# Designing a minibinder for a Flexilinea flocculi haloacid dehalogenase family protein

A leucine on one of the target's helices anchors this site, meeting both the first helix and a loop of the starting binder. The target is a haloacid dehalogenase superfamily protein (subfamily IA, variant 3) from Flexilinea flocculi, and the binder has 87 residues. All structures and binding outcomes here are computer predictions, not measurements.

Target sequence: MVKGIIFDFNGTLFFDTDLQEEAWRVLFKKYKGRDLGLTEFQDFIHGRVNSDIMDYFFGNSASLEKRIQLMTEKEQTYRQIVRTKNGSPQFVKGAVELFDELQRRNIKFTIATASEISNVEFYFEVFPLKKWLSGPEAILYDNGTFPGKPAPDIYQRAAALIGEDPKDCMVVEDSLSGLRAAQDAGIGRIIAMRPEKDSEIIRQDQKIEAIIDDFTDFAERFL

Starting binder: MEDPEELLELLENIALIYIPREYGGGRDIVDEYFERAVERFSDEEIVEAVEELMDEVEEMGGIEESDRRKALNALRDVLRRLRERRR

Each variant is built on, and compared with, the working design, meaning the best so far. Changes always refer to binder residues.

## Binder helices near the target's T72, S51 and L64

What does R27Q+D67H do? Binder R27, in helix 2, grazes target A151, while D67, in helix 4, hydrogen-bonds to target T72. The pair is predicted to boost binding and enters the working design. H67 keeps that bond and packs against target T72 and E75, and Q27 brushes target P147. Removing a negative charge near E75 may help, though neither change is tested alone.

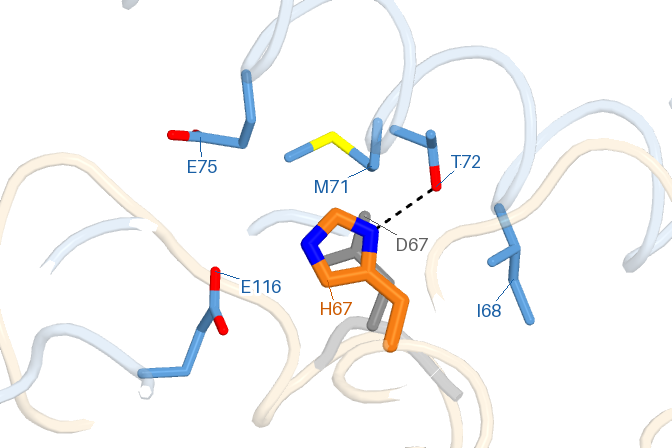
D67H beside target M71, T72 and E75, with the old side chain gray, the new one orange and target residues blue. The close-ups each come from a single predicted structure, whose polar contacts are dashed; some don't hold up in repeat predictions, and the text doesn't count them.

How does Y33E+L53E fare? Binder Y33, in helix 2, lightly touches target S51, and L53, in helix 3, lightly touches target L64. The predicted effect is negative, so both stay as they were. E33 has no steady partner, and E53 still only skims L64. A carboxylate is probably a poor neighbor for leucine, but either change could be responsible.

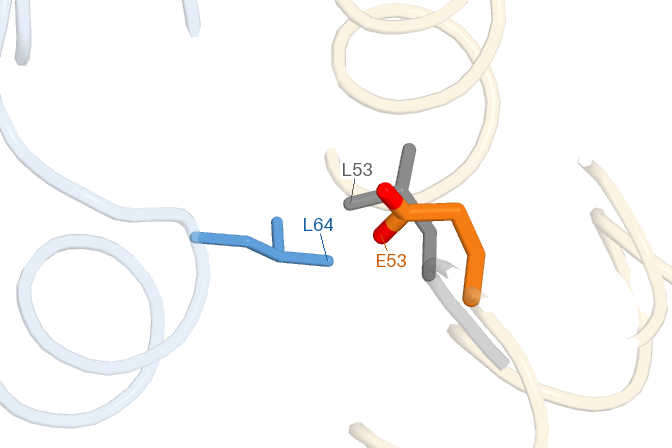
L53E with target L64.

What happens with I17N? This helix 1 isoleucine packs against target V49. The change is predicted to boost binding and is carried forward. N17 retains the V49 contact and hydrogen-bonds to the backbone of target N50 and S51, as well as to the S51 side chain. Its amide likely satisfies polar groups that isoleucine cannot.

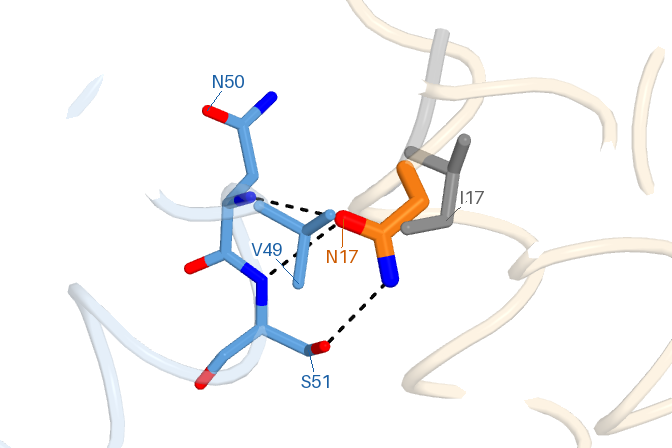
I17N with target V49, N50 and S51.

Does E12D matter? Binder E12, in helix 1, rests on target L64. Predicted binding is essentially unchanged, and E12 stays. The shorter aspartate still reaches L64, so the extra length seems unimportant.

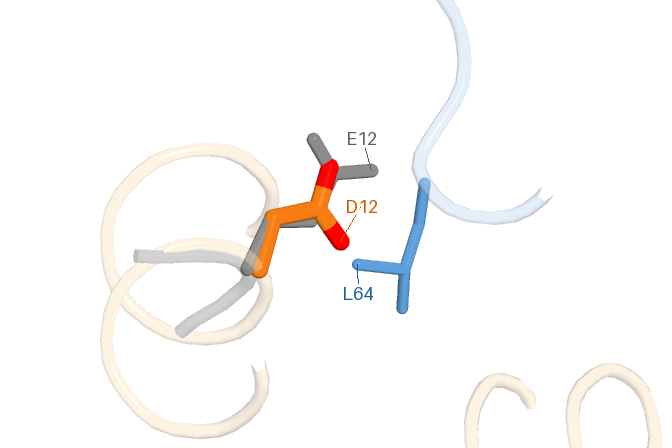
E12D with target L64.

## The target helix from L64 to R79

What follows from E22D+E64F? Both sit in binder loops. E22 packs on target Q20 and forms a salt bridge with K74, close to the like-charged E75. Binder E64 packs on target T72, bonds to it through its own backbone, and forms a salt bridge with R79, near E116. The pair is predicted to diminish binding sharply and is discarded. D22 hydrogen-bonds to Q20, and F64 spreads over target T72, Q76, R79 and S118. Both salt bridges vanish, and aromatic packing may be a poor replacement on this polar patch.

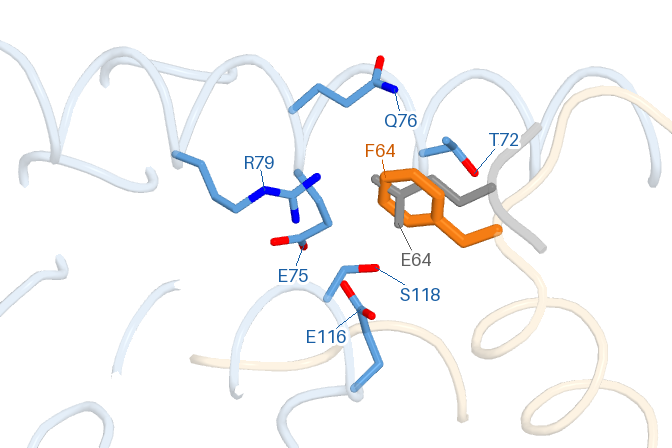
E64F with target T72, Q76, R79 and S118.

What about M60R? This loop methionine lies across target L64, E65 and I68. The predicted effect is negative, and M60 remains. Arginine gains a salt bridge with E65 but leaves L64 and I68, suggesting that covering those hydrophobic residues is worth more than the charge pair.

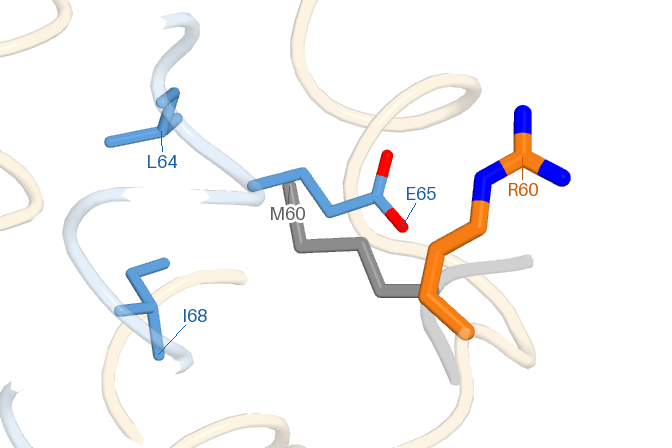
M60R with target L64, E65 and I68.

How does H67N+K70E behave in helix 4? Binder H67 packs on target M71, T72 and E75 and hydrogen-bonds to T72. Binder K70 touches target G144 and forms a salt bridge with D142. Together the changes are predicted to diminish binding, and neither is kept. The pose shifts, N67 holds T72 but loses E75, and E70 brings a negative charge close to D142. Repulsion is a plausible cause, although the smaller residue at 67 may contribute.

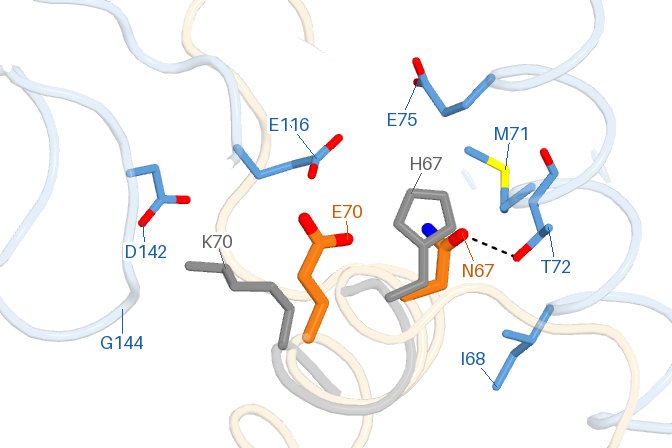
H67N+K70E with target residues including T72, E75 and D142.

What does V57M do in helix 3? Binder V57 makes only glancing contact with target L64. The change is predicted to diminish binding, so valine stays. M57 does reach target I68. A few hydrogen bonds disappear elsewhere, but the same ones disappear with the neutral E12D, so the contacts leave this result unexplained.

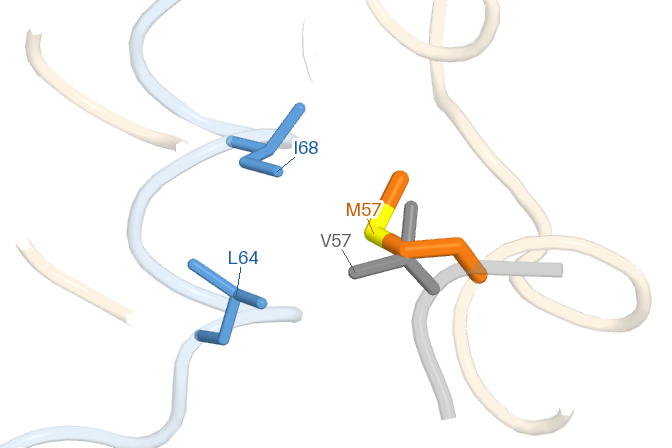
V57M with target L64 and I68.

## Around the target's N50 and I68

What comes of N17Y? Binder N17 packs on target V49 and hydrogen-bonds to N50 and S51. The predicted effect is negative, and asparagine is retained. Y17 merely brushes N50, and neighboring binder L16 loses its packing on target S51 and M54. The ring is probably too bulky to reproduce the amide's close bonds.

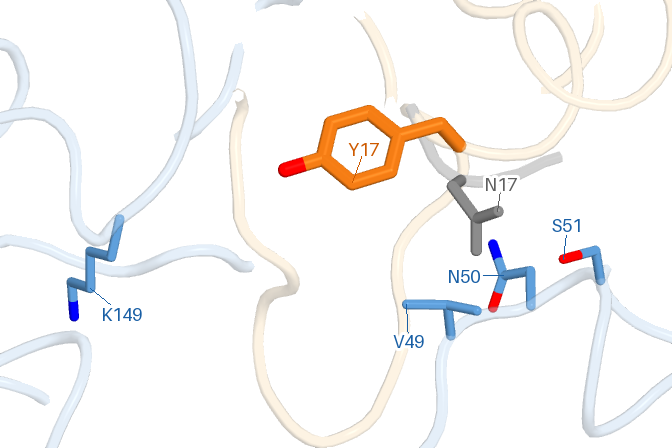
N17Y with target V49, N50 and S51.

How does D28E+M60D turn out? Binder D28, in helix 2, packs on target P150, while M60 covers target L64, E65 and I68. A large drop in binding is predicted, and the variant is set aside. E28 and D60 hardly reach P150 and E65, respectively. Together with M60R, this suggests that position 60 needs a hydrophobic side chain, though D28E may share the cost.

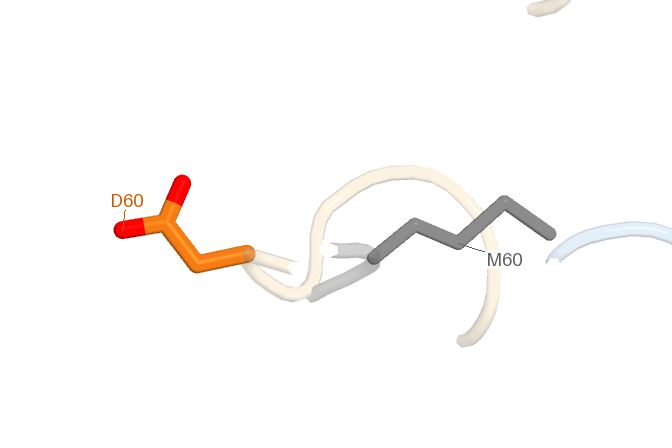
M60D, with the old binder laid onto the new pose and no target residue close enough to be drawn.

What is the effect of I19V+A71L? Binder I19, in helix 1, packs on target I68 and M71, and its backbone bonds to N50. Binder A71, in helix 4, just touches I68. The pair is predicted to diminish binding greatly and is dropped. V19 keeps the backbone bond but loses the packing, while L71 now presses on I68. The larger leucine may crowd the interface, but the two effects cannot be separated.

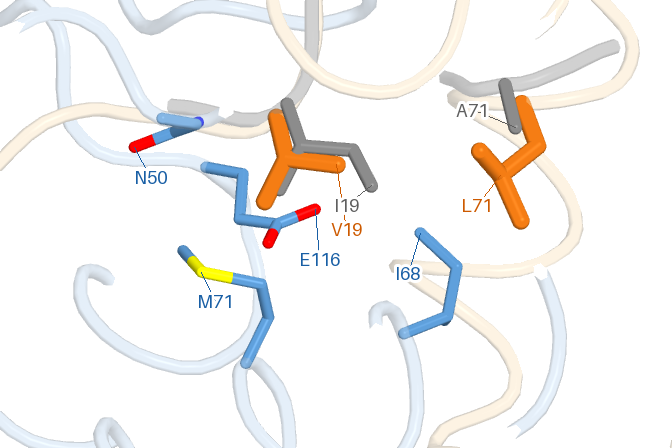
I19V+A71L with target N50, I68 and M71.

What does E22D do alone? Binder E22 touches target Q20 and pairs with K74, near E75. The predicted effect is neutral, so E22 stays. D22 gives up the salt bridge and hydrogen-bonds to target Q20, S115 and N119, while lying near the acidic D16 and E75. These gains and losses may cancel, which points to E64F as the likelier cause of the drop with E22D+E64F.

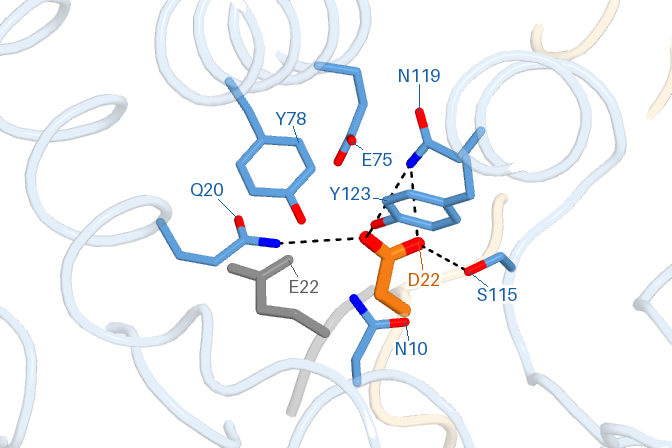
E22D with target residues including Q20, E75, S115 and N119.

What happens with I19V+P20G? Binder I19 contacts target N50, I68 and M71, and P20, in the following loop, packs on target E116. This pair is predicted to boost binding and joins the working design. V19 only grazes M71, and G20 grazes N50 and M71. However, binder R21 gains a salt bridge with target D142, and binder Y18 packs on target G144. Glycine may free the loop to rearrange, though it is never tested without V19. Valine at 19 is evidently acceptable in this setting.

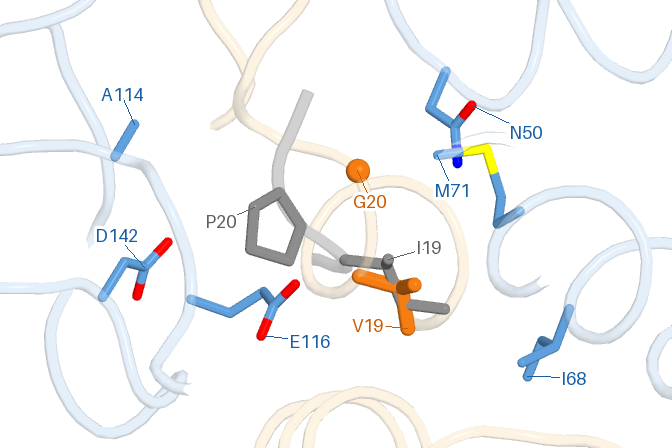
I19V+P20G with target residues including N50, M71, E116 and D142.

## The binder's first loop and fourth helix

How does Y23N+K70M compare? Binder Y23, in the loop, makes backbone-to-backbone bonds with target G47 and R48, packs on I53 and K74, and hydrogen-bonds to K74. Binder K70 now packs on target D142 and N143, keeping its D142 salt bridge. Predicted binding holds about level, and the working design stands. N23 keeps only the I53 contact, while M70 packs on target D142, N143 and G144. That packing may make up for the lost salt bridge.

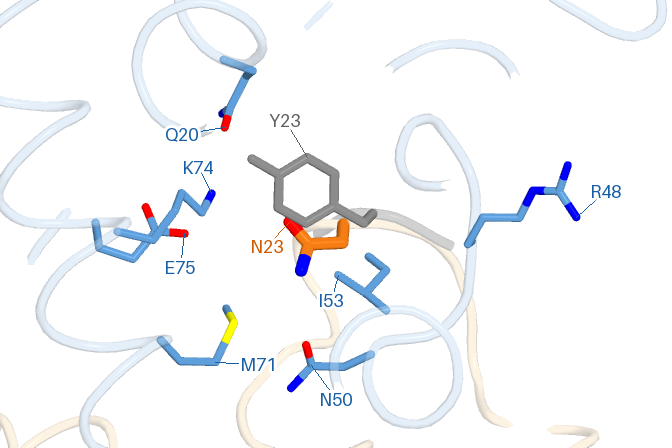
Y23N with target residues including R48, I53 and K74.

What about Y23N+G25D? Binder Y23 contacts target G47, R48, I53 and K74, and G25, in the same loop, skims target V49, K149 and S177. The predicted effect is negligible, and neither change is adopted. N23 hydrogen-bonds to target N50 and K74 and packs on I53 and M71. D25 packs on K149 and S177 and bonds to the latter. These gains may simply offset losses, including binder D28's contact with target P150.

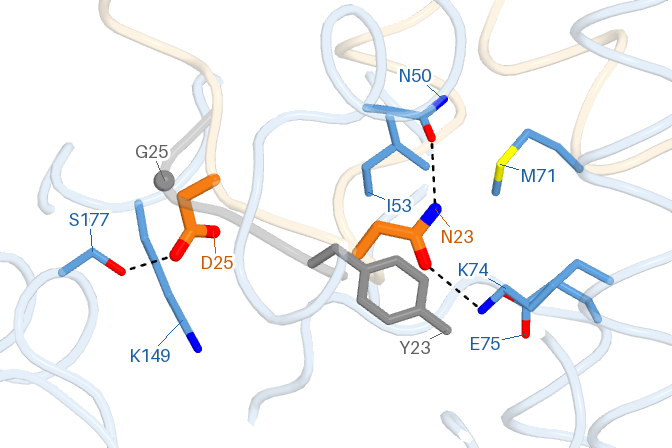
Y23N+G25D with target residues including N50, K74, K149 and S177.

Does R69E make a difference? Binder R69, in helix 4, has only a faint contact with target I117. Binding is predicted to stay about the same, and R69 remains. E69 has no steady target partner, so the position is probably too peripheral for its charge to matter.

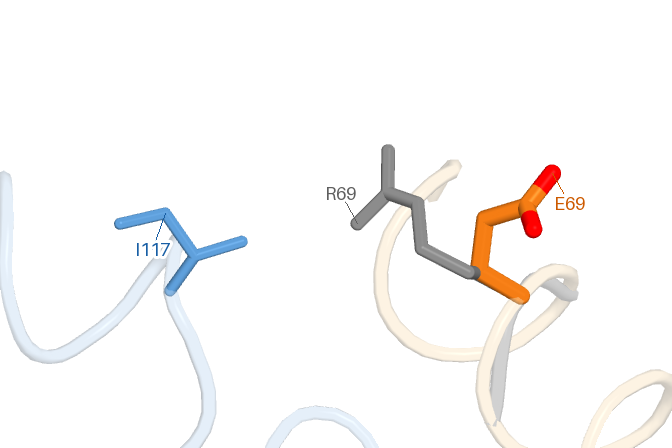
R69E with target I117.

What does Y23N do alone? Binder Y23 bonds to the target backbone at G47 and R48 and lies against I53 and K74. The predicted effect is neutral, so tyrosine stays. N23 keeps just a hydrogen bond to K74. The ring appears dispensable despite its contacts, which also suggests that K70M and G25D have little effect of their own.

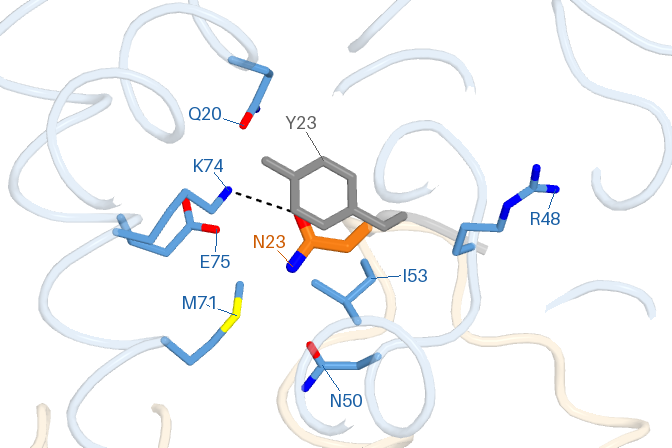
Y23N with target residues including R48, I53 and K74.

## The overall best design

The best design carries I17N+I19V+P20G+R27Q+D67H. It is predicted to bind far better than the starting binder, with a confidently modelled interface.

Final binder: MEDPEELLELLENIALNYVGREYGGGQDIVDEYFERAVERFSDEEIVEAVEELMDEVEEMGGIEESHRRKALNALRDVLRRLRERRR

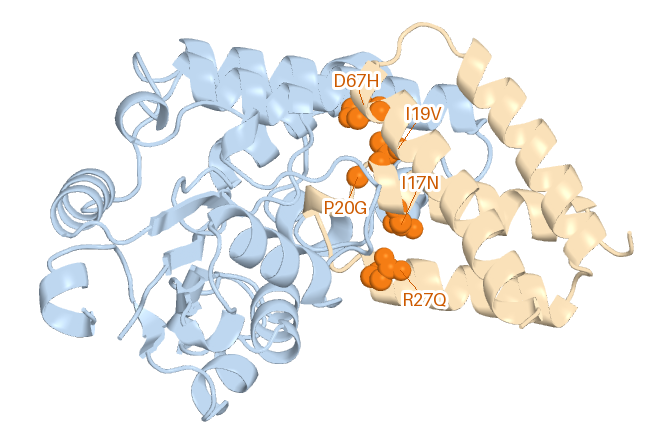
The final complex, with the target pale blue, the binder pale orange and side chains that differ from the start as orange spheres.

## What this target wants from a binder

The predictions favor hydrophobic cover over target L64 and I68, supplied by binder M60 with help from L16 and I63. At target N50 and S51, they favor a compact hydrogen-bonding residue, with asparagine at binder position 17 outperforming isoleucine and tyrosine.

Evidence from paired changes is less certain. It favors histidine at binder 67 against target T72 and E75, and glutamate at binder 64 facing target R79. It also supports valine and glycine together at binder 19 and 20, a combination in which R21 reaches target D142. Binder positions 12, 22, 23 and 69 tolerate the substitutions tried.

The predictions argue against a charged residue at binder 60 and against bulkier residues at 17 or 57. More tentatively, they disfavor phenylalanine at binder 64, leucine at 71, and an acidic residue at 70 beside target D142.